# A nanobody against YtxJ, side chain by side chain

Our target is YtxJ, a bacillithiol system protein from the Bacillaceae. The site spans two helical stretches and their neighboring loops, and offers a mix of hydrophobic and polar side chains. Every complex here is a computer model, and every binding outcome is a prediction drawn from those models.

The target sequence: MDAVVIQTREEFEQLSNQYQNFILFKHSLTCPISAEAKREFDLFCKETDTPVFILYVQKARDLSNEIAFLYSVKHESPQILIFKNNQVIWSDSHSNIKHDLITRQVEQTLK

The starting nanobody: QVQLQESGGGLVQAGGSLRLSCAASERTDSRYTVGWFRQAPGREREFLAQIRFSDDSTYYAESVKDRTTISRDNAKNTVYLEMNNLNADDTGIYFCAAAKRRRTNRGPPRLYWGQGTQVTVSS

Predicted structure:
């Protein structure tokens, strides 16, 4: 499944009203660690039927910080967030973002 | 709908301290998280600190965590930000924000902003 790019709070509100369960990846365009995390996220996206979304921190700074505040999750980039019933139930960041770990977490929490 | 009113801004000497207050217009409960942001001239708004009302857990931005404290007084329906060892880079407009979790978790928490209070740090 191809990840849908979001940039604005209105876009985030629409997807969180439409989907009770979804995954958000926060990507930094200028960070080598984020480039590796993006490759791992893309591998996961190929295999999942869960709605997947991506924001680019450089282009969506306000949204990224608002999400962290709204859900009481420390902001990181790169960062992956699993939402269940409009709550963040799992997150990880930096070099810990691996497609097999994401798959395992989705199986344990969303399935 | 909750309204937030900041107070305690103004002129502060470098090396000094500030204590800002954020009073809510309505009784707040465990569904709230209240936080502080600031915006320096010509810069993007940055997160400073937050307190979650369900368990009073706090979280601070790395850049200010060693000199900043967020707290609340439930009886006064007020959240406080204390910041020590101020310098010129702390000059800006300070905003209170509230995230109110929806009762049924249908949709994202509601976000409310105060109008902001100016803090100016003089050398």
């Amino acid at each position: 499944m191809d990840a849908v790019v979001i940039q604005t709070r209105e876009e985030f509100e629409q997807l969180s009203n439409q989907y009770q369960n979804f995954i958000l990846f926060k990507h930094s365009l200028t960070c080598p660690i984020s480039a590796e995390a993006k490759r791992e996220f893309d591998l996961f996206c190929k295999e999942t039927d869960t709605p997947v979304f991506i924001l680019y921190v450089q282009k969506a700074r306000d949204l990224s910080n608002e999400i962290a505040f709204l859900y009481s999750v420390k902001h990181e980039s790169p960062q992956i967030l699993i939402f269940k019933n409009n709550q963040v139930i799992w997150s990880d960041s930096h070099s810990n973002i691996k497609h097999d770990l994401i798959t395992r977490q989705v199986e344990q929490t969303l399935k | 709908q909750v309204q937030l009113q900041e107070s305690g801004g103004g002129l502060v000497q470098a090396g000094g301290s500030l204590r800002l207050s954020c009073a809510a217009s309505e009784r707040t409960d465990s569904r709230y998280t209240v936080g502080w942001f600031r915006q320096a001239p010509g810069r993007e708004r940055e997160f400073l600190a937050q307190i979650r009302f369900s368990d009073d857990s706090t979280y601070y931005a790395e850049s200010v965590k060693d000199r900043t404290t967020i707290s609340r007084d439930n009886a006064k329906n007020t959240v406080y930000l204390e910041m020590n060892n101020l310098n010129a880079d702390d000059t800006g407009i300070y905003f209170c924000a509230a995230a109110k979790r929806r009762r049924t978790n249908r949709g994202p928490p509601r976000l409310y902003w105060g109008q902001g209070t100016q803090v100016t740090v003089s050398s």

Numbering runs sequentially along each chain, rather than by an antibody scheme. At the outset, the binder's F37, Q50, A97, A99 and L111 gather around target F69, while its CDR3 loop also reaches target E13, N86 and Q87. We compare each mutant with the best design so far, which we call the template.

## Around target F69 and N86

We begin in CDR1. With G35V in place, predicted binding is far weaker than for the template. The binder's glycine only grazes target F69, and with valine the model cannot settle on a reliable complex. Perhaps there is no room for a branched side chain here, so we keep glycine.

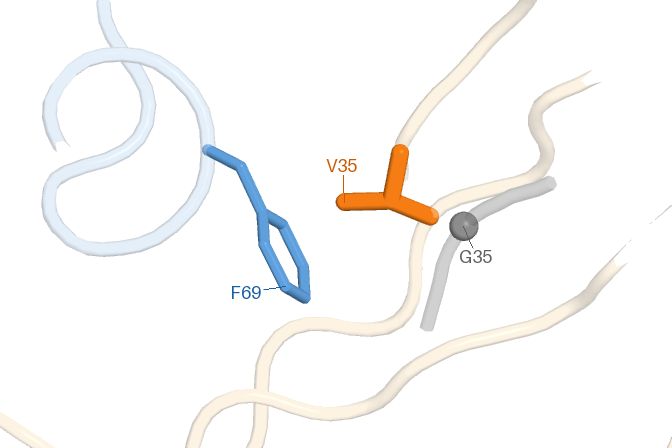
G35V beside target F69, with the old side chain in gray, the new one in orange and target residues in blue. Each close-up shows one of several predicted models, with close polar atoms joined by dashes; the text counts only contacts that most of the models share.

The modeled interface for Q50V+G107R is likely worse than the template's. Binder V50 rests against target F69 as the glutamine does, while R107 only brushes target N17 and N86. Binder T33 and F47 gain contacts, but E44 loses its salt bridge to target R61, and P108 leaves target E13. We cannot divide the blame, and neither change stays.

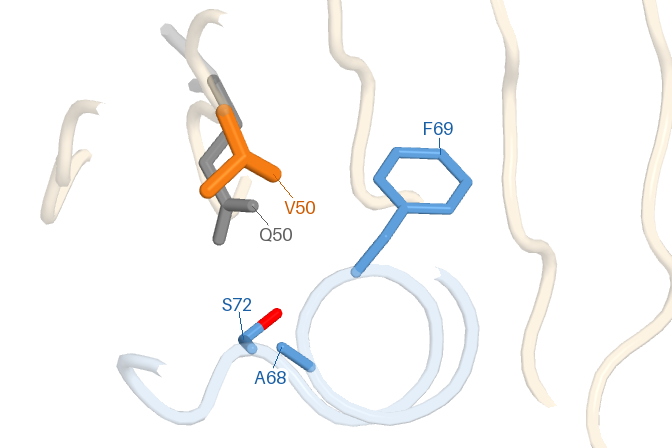
Q50V with target A68, F69 and S72.

There is reason to expect that G35M+N105L+G107H makes binding much weaker. No dependable complex emerges. Leucine lacks the amide with which binder N105 hydrogen-bonds to target Q87, and two glycines acquire bulk. Given G35V, position 35 could be trouble enough by itself. The template stands.

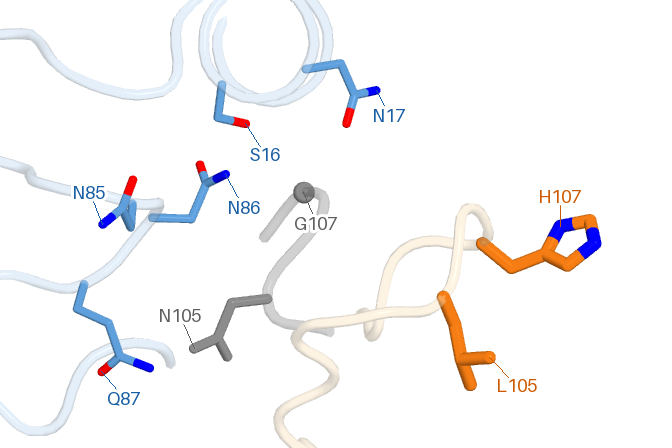
N105L+G107H laid onto the template's pose, near target S16, N17, N85, N86 and Q87.

For T33I+N105K, predicted binding improves over the template. Where threonine hardly reaches, binder I33 lies against target F69 and S72. Binder K105 gives up the bond to target Q87, but stretches along Q20 and N85 and pairs backbone to backbone with N86. Its neighbor R106 now meets target N17 and Q20 and hydrogen-bonds to the Q18 backbone. Either change could be responsible, and both enter the template.

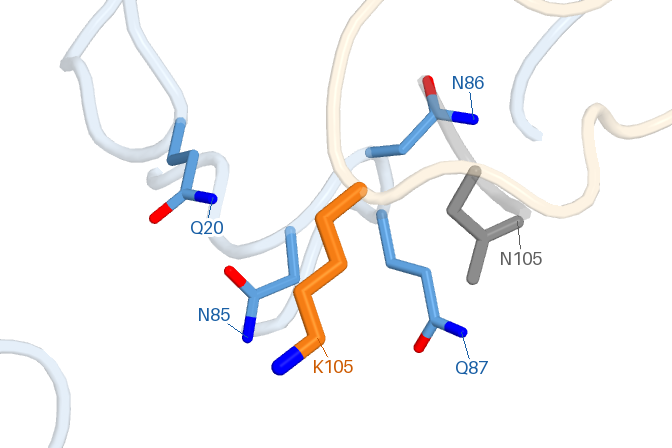
N105K among target Q20, N85, N86 and Q87.

## CDR2 and the crest of CDR3

With Y59F in place, predicted binding is about the same as for the template. The binder's tyrosine leans on target K74, whereas phenylalanine finds no lasting partner. Binder R106 also loses its bond to the target Q18 backbone. Neither contact seems essential here, but with nothing gained, tyrosine stays.

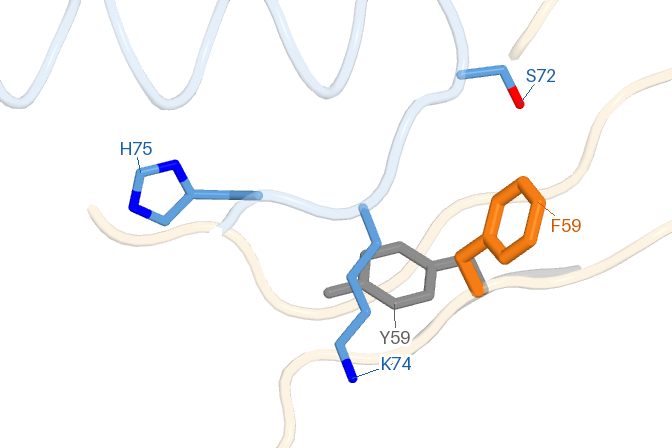
Y59F near target S72, K74 and H75.

The interface for G107D+P109G is predicted to be far worse, and the model finds no convincing arrangement. In the template, binder G107 hydrogen-bonds through its backbone to target S16 and N86, and P109 sits against target L70 and Y71. Aspartate may crowd that close approach, while glycine removes proline's nonpolar ring and its stiffness. We drop both.

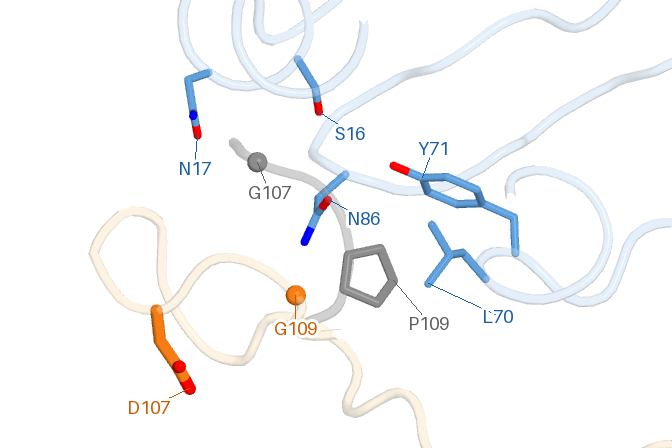
G107D+P109G laid onto the template's pose, near target S16, N17, L70, Y71 and N86.

We can expect P108A to make binding stronger. The binder's proline touches target F12 and E13. Alanine keeps the F12 contact and adds a backbone hydrogen bond to target S16. Unlike proline, alanine has a backbone NH to donate and gives the loop more freedom, and either may explain the gain. A108 joins the template.

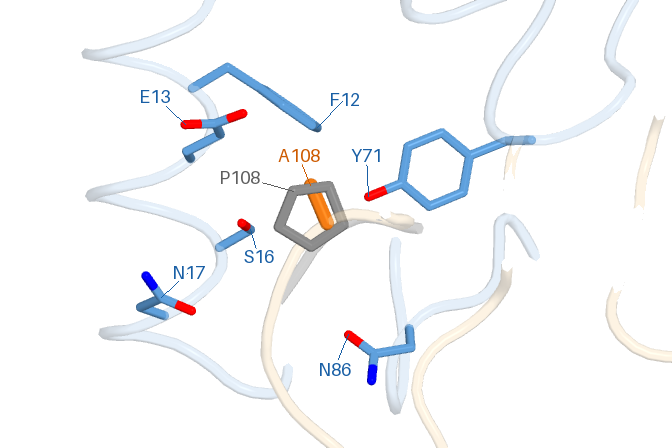
P108A with target F12, E13, S16, N17, Y71 and N86.

For Q50N, predicted binding deteriorates sharply. Binder Q50 lies against target F69 and hydrogen-bonds to S72. Asparagine, one carbon shorter, still touches F69 but bonds to its backbone instead, and binder F47 also meets F69. Losing the S72 bond may matter, though these contacts hardly explain so large a drop. We leave the template as it is.

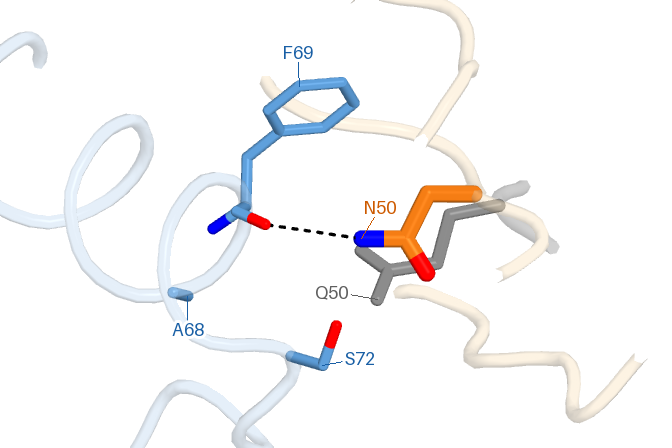
Q50N beside target A68, F69 and S72.

With R106P in place, predicted binding is weaker. Binder R106 runs along target N17, Q18, Y19 and Q20, with hydrogen bonds to Q18 and N86. Proline only skims target S16, N17 and N86. Binder K105 also slips off target Q20 and N85, and T104 loses a backbone bond to N86. A short, rigid ring apparently cannot replace arginine's reach, so R106 stays.

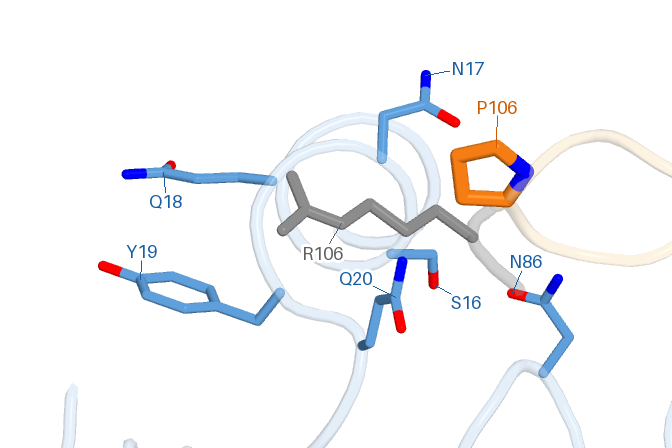
R106P with target S16, N17, Q18, Y19, Q20 and N86.

## The target surface from F69 to K74

The modeled interface for I33W is likely worse than the template's. Binder I33 touches target F69 and S72. Tryptophan touches F69 and L70 and hydrogen-bonds to the F69 backbone, but binder A99 loses its own contact with L70. The large ring may be displacing a neighbor, and we retain isoleucine.

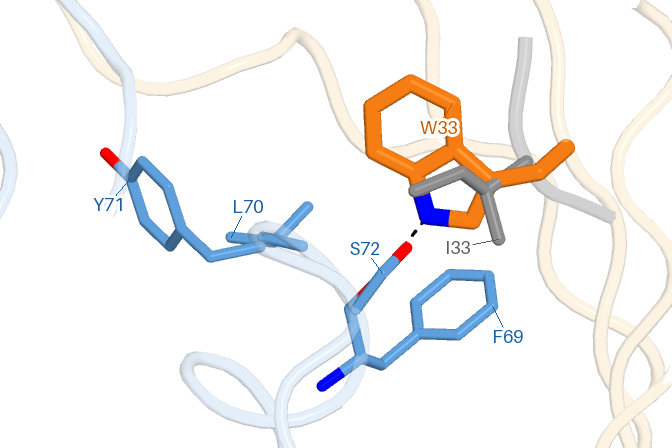
I33W against target F69, L70, Y71 and S72.

There is reason to expect that Q50N+R52K+Y59F makes binding stronger. Binder N50 now hydrogen-bonds to both the target F69 backbone and S72. Binder F59 spreads over target S72, V73 and K74, while K52, like the arginine before it, scarcely reaches S72. In the framework, F37 and F47 engage target N65, and F47 also meets A68. A few contacts go, including binder I33 with target S72 and P109 with Y71.

Recall that, in the predictions, Q50N alone is very costly and Y59F alone is neutral on an earlier template. The changes seem to depend on one another, perhaps by reseating this face of the binder. We never see R52K alone, so we cannot give it the credit. All three go into the template.

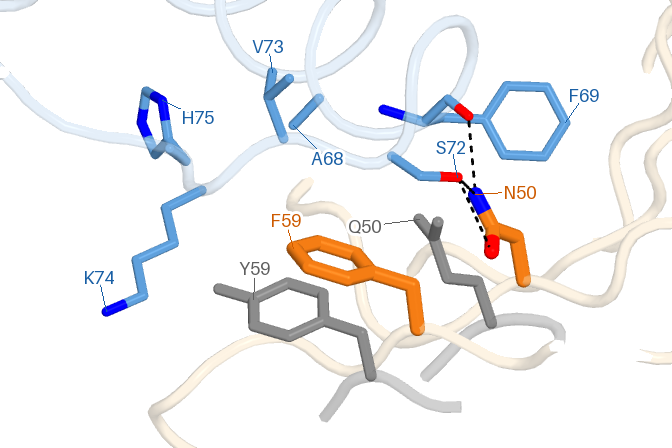
Q50N+Y59F along target A68, F69, S72, V73, K74 and H75.

For F59R+P109I+L111F, predicted binding falls far below the template's. Binder R59 keeps only target S72, losing V73 and K74, and its positive charge may sit poorly near that lysine. Binder I109 still meets target L70 and adds a backbone bond to E13, while F111 touches target E66 and F69 just as leucine does. Binder F47 and K105 lose contacts too. No single cause can be isolated, and all three changes are set aside.

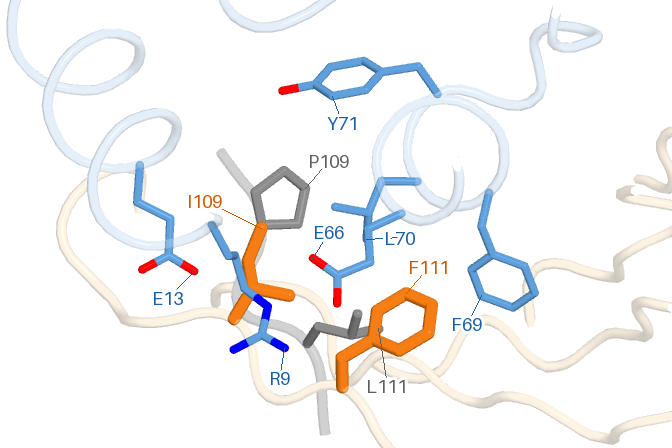
P109I+L111F with target R9, E13, E66, F69, L70 and Y71.

## The margins of the interface

With A98L in place, predicted binding is about the same. Alanine and leucine at this binder position both make only glancing contact with target F69. The added hydrophobic bulk seems to find nothing to cover, so alanine stays.

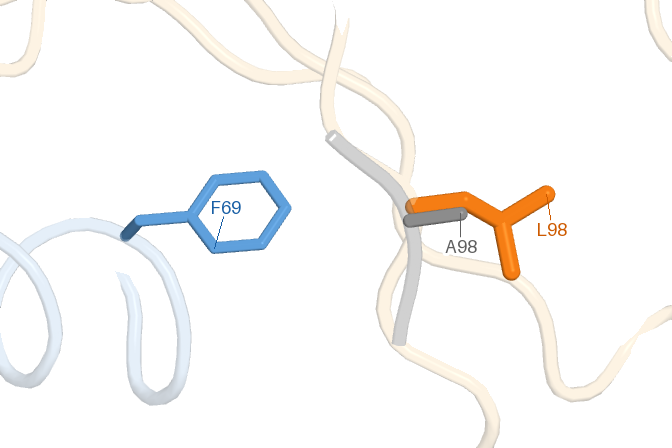
A98L near target F69.

The modeled interface for T28P+I33T is likely equal to the template's. Binder position 28 has no persistent target contact with either residue. Returning position 33 to threonine loosens its contact with target F69, while binder P109 picks up target Y71 and L111 picks up R9. These may compensate, and isoleucine looks dispensable in this setting. The template is unchanged.

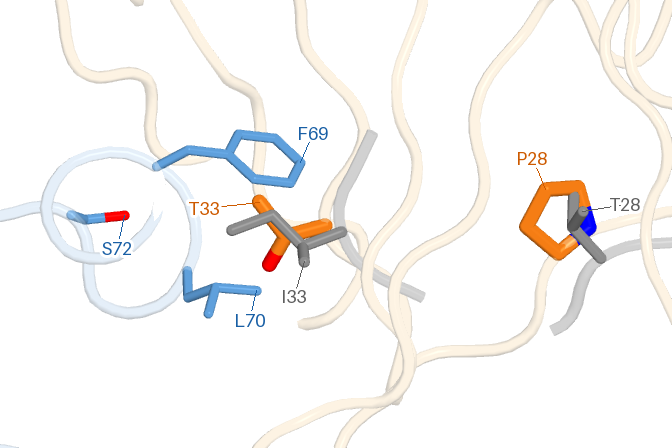
The T28P+I33T mutant, with target F69, L70 and S72 drawn.

We can expect K52L+F59L+G107T to make binding much weaker. Binder L52 moves against target S72, and L59 touches the same target residues as phenylalanine. But T107 lacks glycine's backbone pairing with target S16, binder F47 loses target N65 and A68, and K105 loses target Q20. Crowding at 107 is a plausible cause, though the leucines may contribute. None is kept.

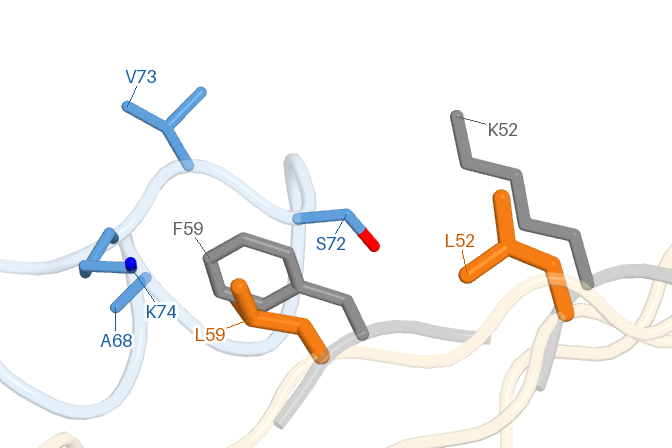
K52L+F59L near target A68, S72, V73 and K74.

For R102K, predicted binding holds steady. The binder's arginine just brushes target N86, and lysine just brushes target N17. Swapping one long, positive side chain for another seems to matter little at this edge, and we keep arginine.

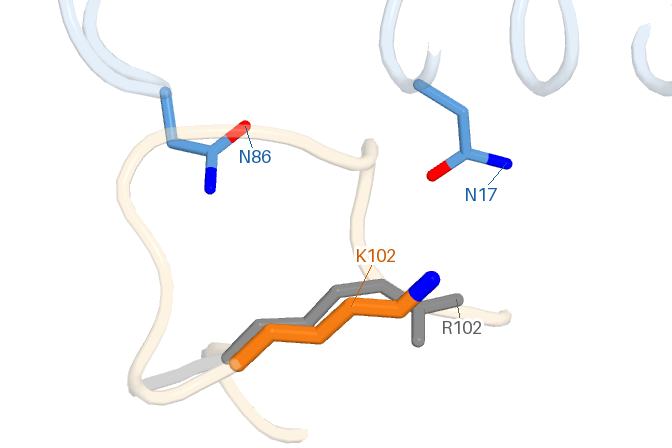
R102K near target N17 and N86.

With A98G in place, predicted binding again matches the template's. Binder G98 remains at the fringe of target F69, and R106 loses its contact with target Q18 at no apparent cost. Position 98 seems indifferent to the sizes tried, and alanine remains.

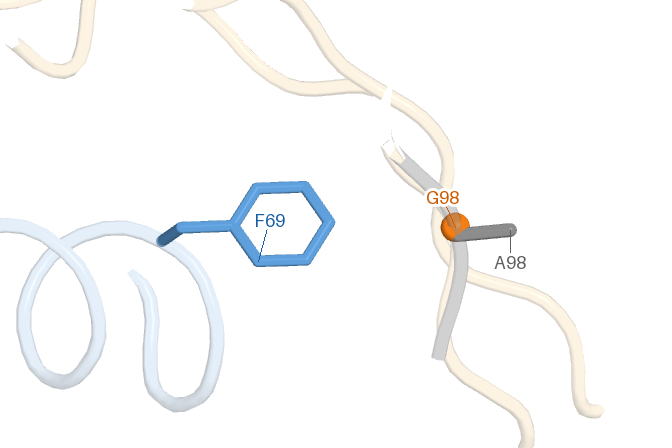
A98G near target F69.

## What this target wants

The best design overall carries T33I+Q50N+R52K+Y59F+N105K+P108A. Its interface is modeled with confidence, and its predicted binding is far stronger than that of the starting nanobody.

The final sequence: QVQLQESGGGLVQAGGSLRLSCAASERTDSRYIVGWFRQAPGREREFLANIKFSDDSTFYAESVKDRTTISRDNAKNTVYLEMNNLNADDTGIYFCAAAKRRRTKRGAPRLYWGQGTQVTVSS

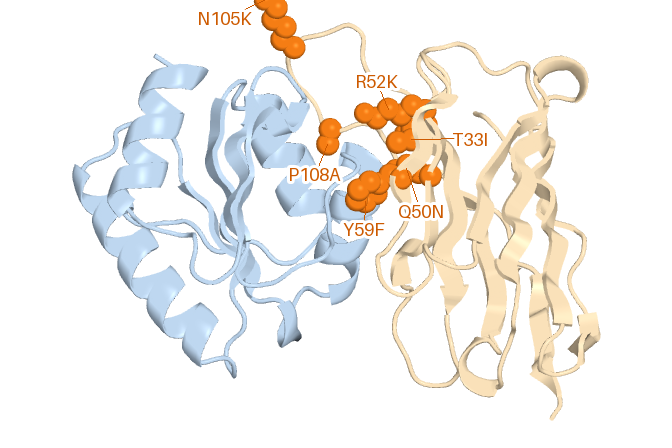
The whole final complex, with the target in pale blue, the binder in pale orange and side chains that differ from the start as orange spheres.

The predictions favor a close, largely nonpolar enclosure for target F69, built from binder I33, F37, F47, A97, A99 and L111, with P109 against target L70. Beside it, they favor an amide at binder position 50 that can reach target S72, and F59 lying across target S72 to K74. Asparagine at 50 is favored only in the company of K52 and F59. At the rim, binder E44 meets target R61 and D62, and binder E62 forms a salt bridge with target K74.

Along the target's S16 to Q20 stretch and its N85 and N86 loop, the models favor long side chains at binder positions 105 and 106, here lysine and arginine. These are followed by small residues, G107 and A108, whose backbones hydrogen-bond to the target.

What should we avoid? The predictions argue against bulk at binder position 35, tryptophan at 33 and proline at 106 or 108. Every mutant replacing G107 also fares worse, although each carries other changes. Positions 98 and 102 accept the changes tried without predicted gain, so the attention belongs on the fit around target F69 and on the CDR3 backbone against target S16 and N86.